Scientist: The target is the microcin J25-processing protein McjB C-terminal domain-containing protein from Frankiaceae.

Target sequence: MVAVPVVAVARGLTRLPPRRLRRVMEMLAAGTRPAGYGQTLAAMEAVTAVSRTCRGQAGCLPRAVATALFCRVSGRWPTWRTGVRVAGSFAAHAWVEADGLTVGESFPPDAFRPVITVRSRPRGRVRSR

Starting binder: MSEEELKKEFNEIFKEYKEKGDEKDPDLYKKLMNILKKLKKAKFKDPDEQFGLIFGAQLMIYYRFEN

The two are predicted to dock like this:
């Protein structure tokens, strides 16, 4: 079951500060193609099926990391983001997007201001722009 | 020191953070670094809540000051 080791690695990665986590996720996104919505949703369902930590509100970061890692096994990568709530009390959140849509989350589009975004980066050409 | 006091201090810093927009205020940076240190040493009843605040503070520092 690929989901079990993927979740274990994701839980370890969530202990990194944002700069290091961003660098690791960027390295993992290198040489990938974008994951589609259906694939990303299936990945999220797989990781939440094996881990209760990934199911709760507090589990958003390990869930988003594990989902991206699961897609990476097949050479695919969803857009991975972290951000902060812009209205009301403080909240930090992590999520994935595919085909321009948030996957498996029910918050409105403007609920969080993205702070870190890691997109797939095909191996053929990497440009600084 | 107490969980409630740390949450109150964090919310006050977050309010200031929002009010400053993109300004790189050195006093705000010091407040964020200080609350981060306090959060790491604290003992919360819910470790997941504590982690959320720690990661959030780190993310605020990263976005505003570390690019």
């Amino acid at each position: 079951m690929v989901a079990v080791p993927v979740v274990a690695v994701a839980r370890g990665l969530t202990r990194l500060p944002p700069r290091r986590l961003r660098r690791v996720m960027e390295m993992l996104a290198a040489g990938t193609r974008p994951a589609g919505y259906g694939q990303t949703l299936a990945a999220m369902e797989a990781v939440t099926a094996v881990s209760r930590t990934c199911r709760g509100q507090a589990g958003c970061l390990p869930r988003a990391v594990a989902t991206a890692l699961f897609c990476r096994v097949s050479g695919r990568w969803p857009t991975w983001r972290t951000g902060v709530r812009v209205a009301g009390s403080f909240a930090a959140h992590a999520w994935v997007e595919a085909d321009g849509l948030t996957v498996g989350e029910s918050f409105p589009p403007d609920a969080f201001r993205p702070v870190i975004t890691v997109r797939s980066r095909p191996r053929g050409r990497v440009r600084s722009r | 020191m107490s969980e409630e006091e740390l949450k109150k201090e964090f919310n006050e810093i977050f309010k200031e953070y929002k009010e400053k927009g993109d300004e790189k205020d050195p006093d705000l940076y010091k407040k964020l670094m200080n609350i981060l240190k306090k959060l790491k040493k604290a003992k919360f009843k819910d470790p997941d809540e504590q982690f959320g605040l720690i990661f959030g503070a780190q993310l605020m520092i990263y976005y505003r000051f570390e690019n």

All structures and outcomes here are computed predictions, not measurements. What does mutating the binder's glutamate 66 to aspartate do?

Colleague: Glu66, in helix 3, only grazes the target's Arg19. The mutant ranks about level with the parent, which stays. Asp66 forms a salt bridge with Arg19, to no evident advantage.

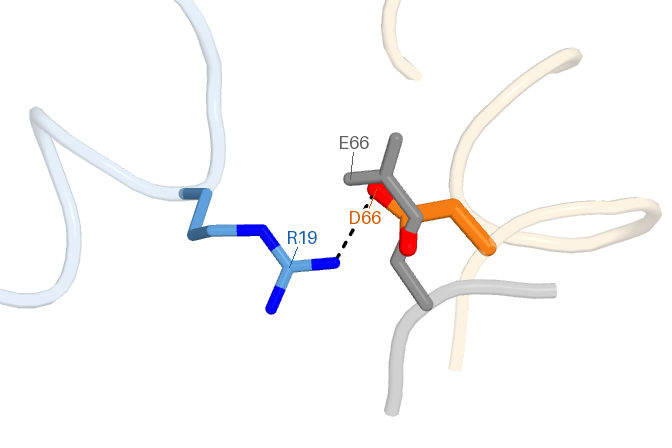
Glutamate 66 to aspartate beside target Arg19, with the old side chain gray, the new one orange and target residues blue. Dashes in these pictures mark polar contacts in a single prediction; the text follows the consensus of the predictions, so the two can differ.

Scientist: And glycine 52 to leucine, in the same helix?

Colleague: Gly52 has no stable contact with the target. This mutant scores far above the parent and replaces it. Leu52 rests against target Ala58, Cys60 and Ala92, probably filling a hydrophobic space that glycine leaves empty. The binder's Lys18 also gains a backbone hydrogen bond at target Val86.

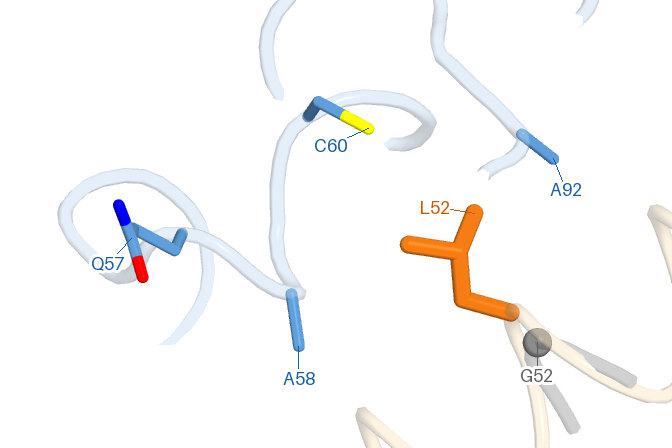
Glycine 52 to leucine among target Gln57, Ala58, Cys60 and Ala92.

Scientist: What about phenylalanine 14 to alanine?

Colleague: Phe14, in helix 1, lies against target Phe90. The ranking hardly moves, so phenylalanine stays. Alanine still reaches Phe90, suggesting that the large ring is dispensable here.

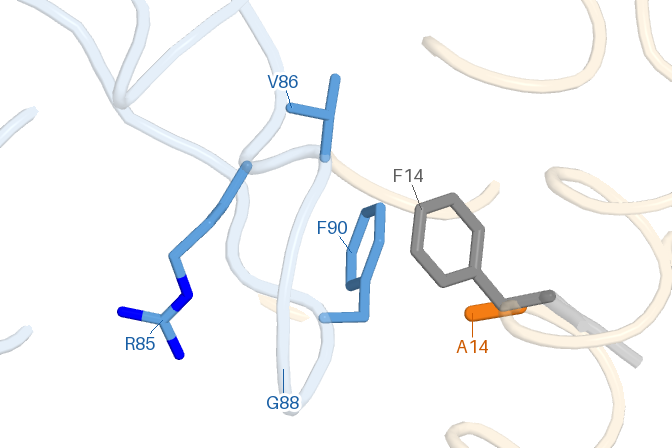
Phenylalanine 14 to alanine near target Arg85, Val86, Gly88 and Phe90.

Scientist: How about glutamate 49 to tryptophan together with leucine 52 to methionine?

Colleague: In helix 3, Glu49 brushes target Ala58, while Leu52 meets Ala58, Cys60 and Ala92. The pair ranks far worse and is dropped. Trp49 finds no lasting partner, and Met52 retains only Ala92. Poorer filling of that site may contribute, but the two effects cannot be separated.

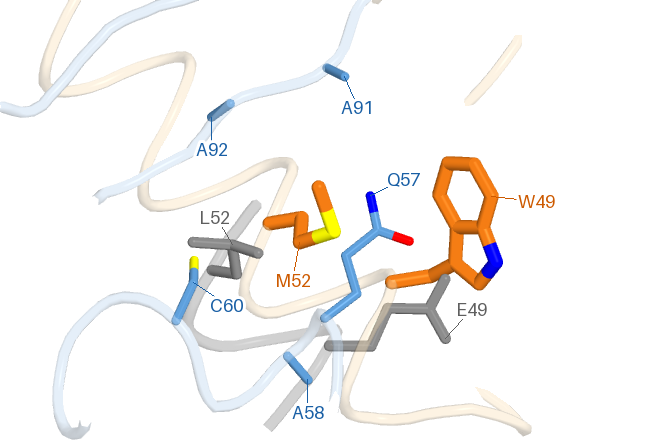
Leucine 52 to methionine and glutamate 49 to tryptophan, with target Ala58, Cys60 and Ala92.

Scientist: What happens with phenylalanine 10 to tyrosine?

Colleague: Phe10, in helix 1, also touches target Phe90. The mutant scores much like the parent and is not kept. Tyrosine preserves that contact, and its hydroxyl appears to add little.

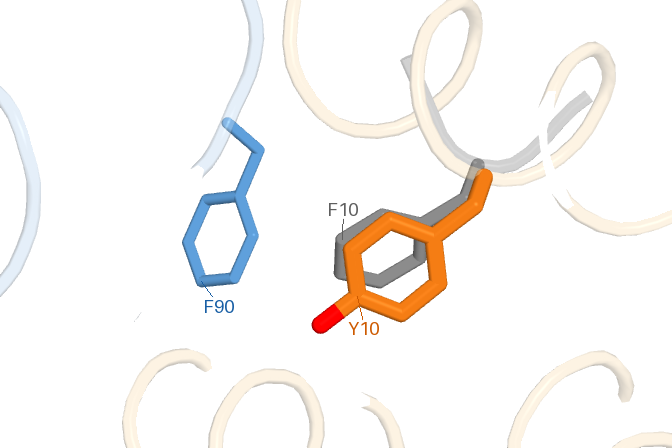
Phenylalanine 10 to tyrosine beside target Phe90.

Scientist: And glutamine 58 to isoleucine with glutamate 66 to isoleucine?

Colleague: Along helix 3, Gln58 leans on target Pro18 and Glu66 skims Arg19. This mutant falls far below the parent. It cannot be placed reliably on the target, so there are no contacts to explain the drop or single out either mutation.

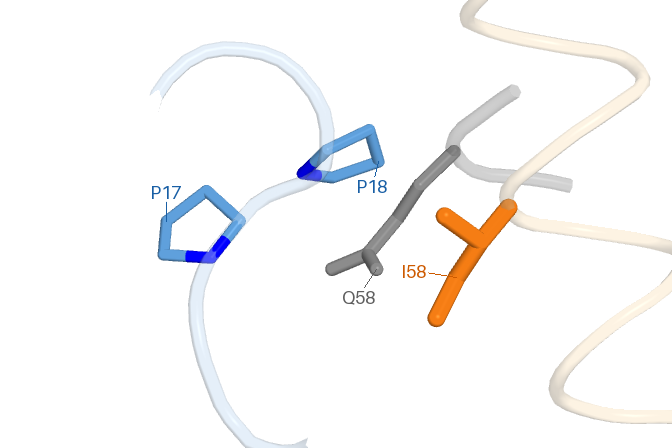
Glutamine 58 to isoleucine near target Pro17 and Pro18.

Scientist: What does tyrosine 63 to aspartate do?

Colleague: Tyr63, in helix 3, sits against target Val115. The mutant ranks better and becomes the parent. Asp63 keeps that contact and adds a salt bridge to target Arg113, which also gains a hydrogen bond with binder Tyr17. Pairing a negative charge with this arginine is the likely benefit.

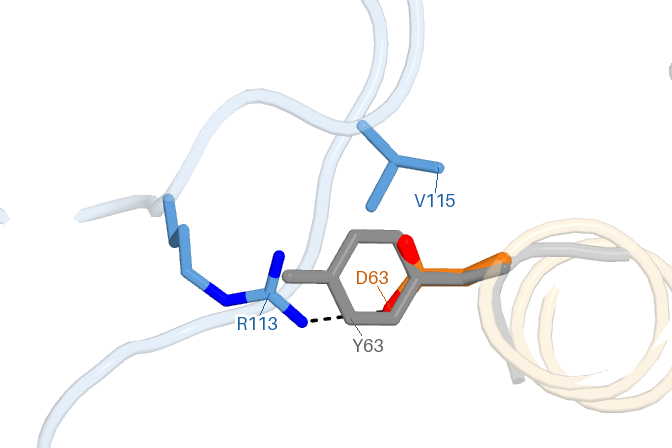
Tyrosine 63 to aspartate with target Arg113 and Val115.

Scientist: And aspartate 46 to asparagine?

Colleague: Asp46 lies in a binder loop, with no persistent target contact. The ranking is essentially unchanged, and the parent stays. Asparagine makes no such contact either, so the charge here seems unimportant.

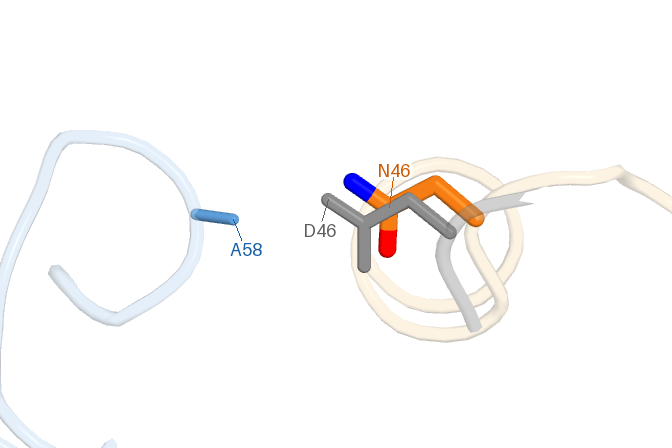
Aspartate 46 to asparagine, shown with target Ala58.

Scientist: How does lysine 18 to histidine fare alongside phenylalanine 51 to arginine?

Colleague: In this parent, Lys18 of helix 1 hydrogen-bonds to the backbone of target Gly88, and Phe51 of helix 3 contacts target Thr14, Arg15 and Leu61. The mutant roughly ties with the parent and is set aside. His18 hydrogen-bonds to the backbone of target Arg85 and touches Val86, while Arg51 brings positive charge near target Arg11 and Arg15. A gain might be offsetting repulsion, though neither mutation appears alone.

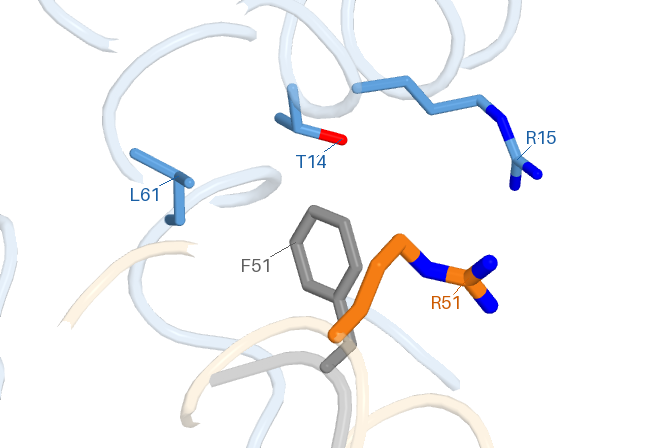
Phenylalanine 51 to arginine near target Thr14, Arg15 and Leu61.

Scientist: What about leucine 52 to valine?

Colleague: Leu52 now sits against target Cys60 and Ala92. Valine scores below it, so leucine remains. Val52 loses both contacts and merely brushes target Phe90. Although hydrophobic, it is probably too short for the site.

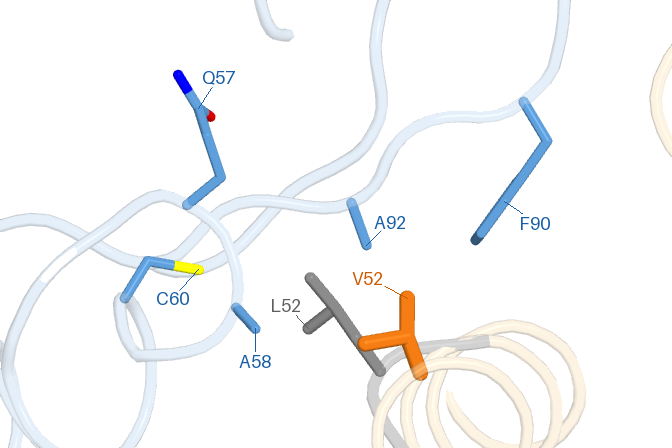
Leucine 52 to valine among target Ala58, Cys60, Phe90 and Ala92.

Scientist: And arginine 64 to tryptophan?

Colleague: Arg64, in helix 3, lies close to another positive charge, target Arg113. The mutant ranks worse. Trp64 makes no sustained target contact, and binder Leu52 trades target Ala92 for Ala58. The bulky ring may disturb the fit, but the contacts give no clear explanation.

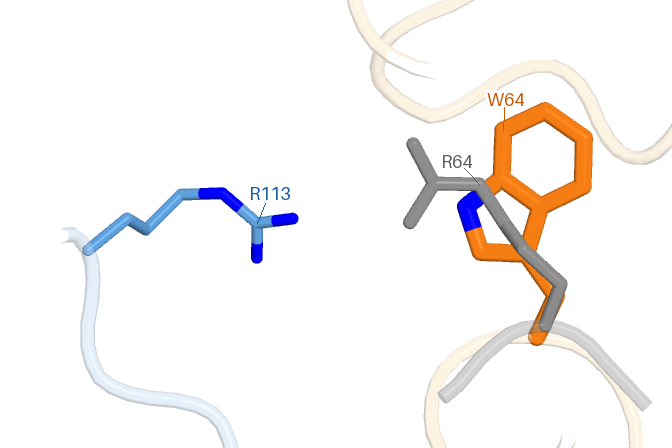
Arginine 64 to tryptophan near target Arg113.

Scientist: What comes of phenylalanine 55 to aspartate plus glutamate 66 to leucine?

Colleague: Phe55, midway along helix 3, nestles among target Pro18, Leu21, Leu61 and Thr82, and Glu66 now has a salt bridge to target Arg19. Together the mutations score far below the parent. Asp55 only grazes Leu61, and Leu66 has a backbone hydrogen bond to Arg19 but no salt bridge. Putting a charge in a largely hydrophobic patch is a plausible cause, though either mutation could contribute.

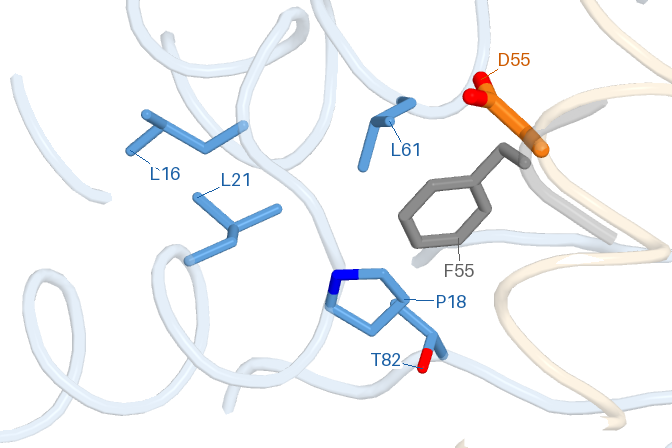
Phenylalanine 55 to aspartate among target Pro18, Leu21, Leu61 and Thr82.

Scientist: And leucine 52 to serine?

Colleague: The parent's Leu52 contacts target Cys60 and Ala92. With serine, the design ranks worse. Like valine, it loses both and scarcely reaches target Phe90, again suggesting a need for enough hydrophobic bulk.

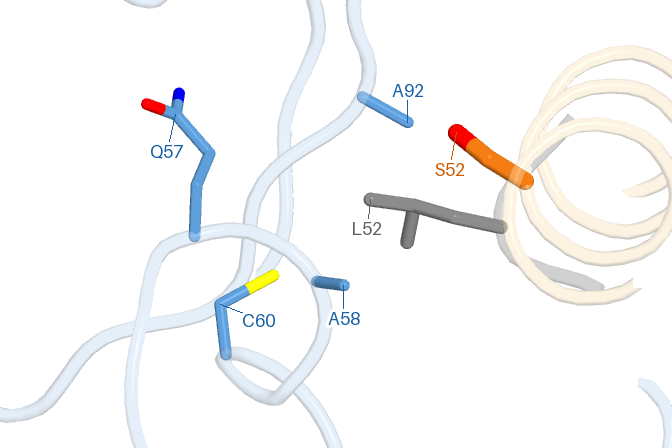
Leucine 52 to serine with target Gln57, Ala58, Cys60 and Ala92.

Scientist: What about glutamate 23 to isoleucine?

Colleague: Glu23 is a loop residue without a regular partner on the target. Mutant and parent score alike, so glutamate stays. Isoleucine finds no partner either, which probably explains the indifference.

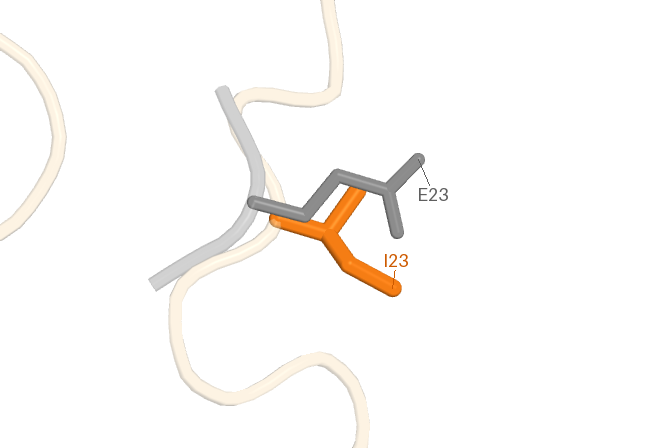
Glutamate 23 to isoleucine, with no target residue near enough to draw.

Scientist: How about phenylalanine 10 to leucine with phenylalanine 51 to leucine?

Colleague: Phe10 meets target Phe90, and Phe51 meets target Thr14, Arg15 and Leu61. This mutant scores above the parent, and both mutations carry forward. Leu10 keeps Phe90, while Leu51 keeps only Arg15. Elsewhere, binder Asp48 gains a hydrogen bond to target Thr53 and Leu52 regains target Ala58, although Lys18 loses its bond to target Gly88. Smaller side chains may let the helices settle better, but neither mutation can take the credit alone.

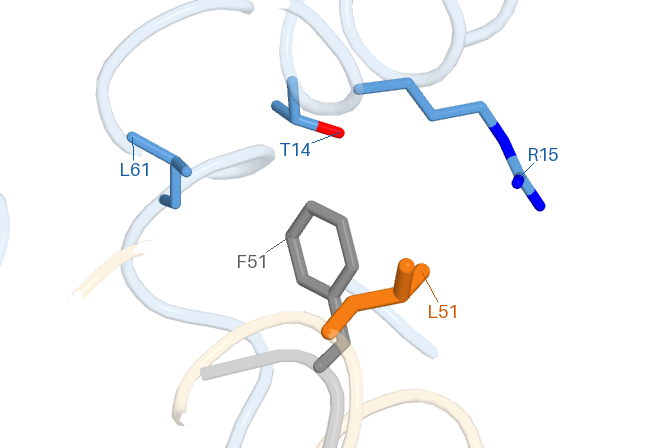
Phenylalanine 51 to leucine beside target Thr14, Arg15 and Leu61.

Scientist: What does glycine 56 to valine do?

Colleague: Gly56, in helix 3, lightly touches target Phe90 and Ala92. The mutant ranks worse than the new parent. Val56 presses against Ala92, but binder Leu52 loses target Cys60 and Ala92, and binder Met60 loses Phe90. Despite some new contacts from helix 1, the added bulk seems to push its neighbors off the target.

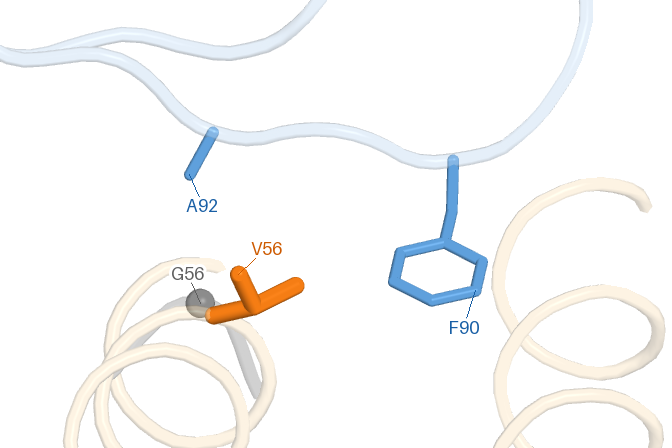
Glycine 56 to valine beside target Phe90 and Ala92.

Scientist: And leucine 59 to arginine with methionine 60 to isoleucine?

Colleague: Both sit in helix 3, Leu59 among target Pro18, Thr82, Gly83, Val115 and Ile116, and Met60 against target Phe90. The result ranks far worse, with no dependable placement on the target. Burying a charge in that mostly nonpolar site would probably be costly, but position 60 may matter too.

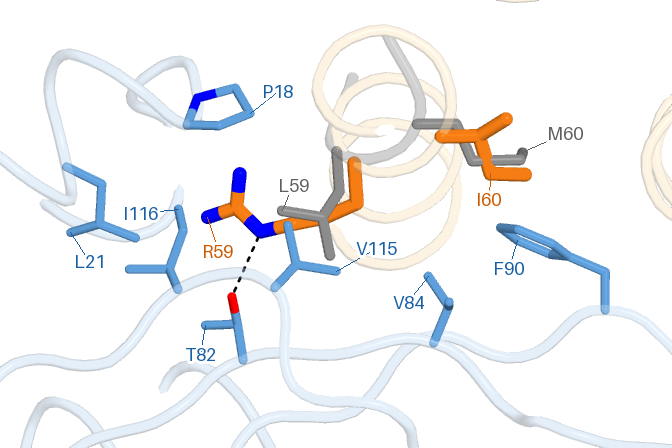
Leucine 59 to arginine and methionine 60 to isoleucine, with target Pro18, Thr82, Phe90, Val115 and Ile116.

Scientist: What about alanine 57 to valine?

Colleague: Ala57, also in helix 3, has only glancing contact with target Phe90. The ranking holds steady, and alanine stays. Valine's contact is just as faint, so its extra bulk probably points away from the interface.

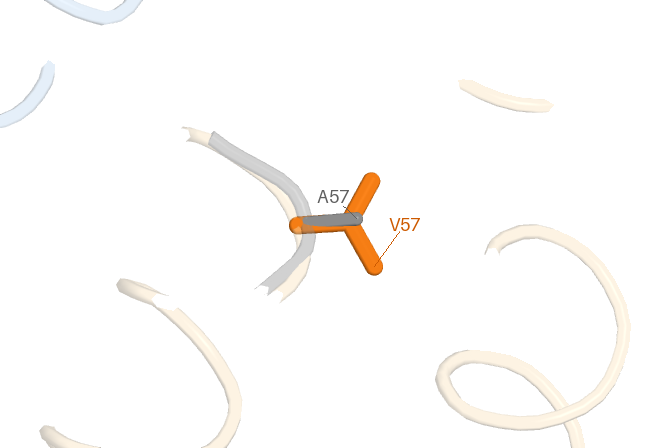
Alanine 57 to valine, with no target residue close enough to show.

Scientist: And glutamine 58 to lysine?

Colleague: Gln58 lies along target Pro17 and Pro18. The mutant scores on a par with the parent, which is retained. Lys58 still touches Pro18, perhaps because its long hydrocarbon stem can stand in for glutamine's.

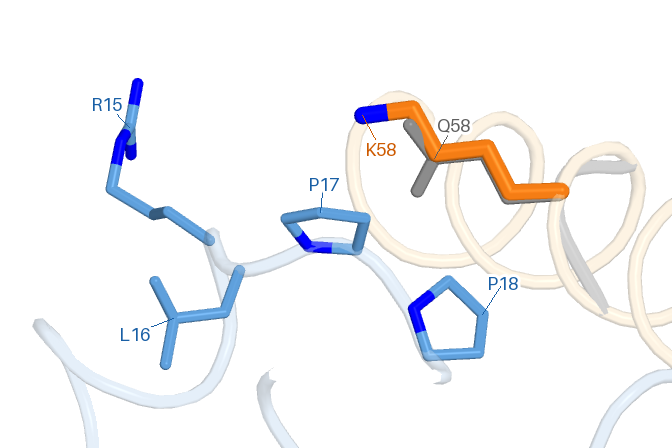
Glutamine 58 to lysine near target Arg15, Leu16, Pro17 and Pro18.

Scientist: Which design ranks best overall?

Colleague: It combines glycine 52 to leucine, tyrosine 63 to aspartate, phenylalanine 10 to leucine and phenylalanine 51 to leucine. It ranks far better than the start, and its interface is confidently predicted.

Its sequence is: MSEEELKKELNEIFKEYKEKGDEKDPDLYKKLMNILKKLKKAKFKDPDEQLLLIFGAQLMIYDRFEN

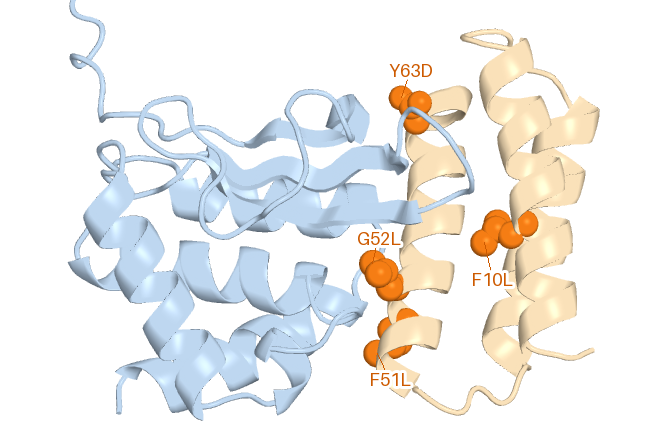
The final complex, with the target pale blue, the binder pale orange and side chains that differ from the start as orange spheres.

Scientist: So what does this target want from a binder?

Colleague: The predictions favor a hydrophobic face on helix 3. Leucine at 52 reaches target Ala58, Cys60 and Ala92, and outranks glycine, valine and serine. Binder Phe55 and Leu59 cover the patch around target Pro18 and Thr82, while Leu10, Phe14, Leu53 and Met60 gather around target Phe90. Leucines at 10 and 51 are favored as a pair.

Polar partners complete the modelled interface. Binder Asp63 pairs with target Arg113, Glu66 with target Arg19, and Tyr62 hydrogen-bonds to target Arg22, though only Asp63 has a benefit shown in isolation.

The predictions argue against shortening Leu52, crowding position 56 or placing tryptophan at 64. Charges at 55 and 59 also look unfavorable, although that evidence comes from double mutants.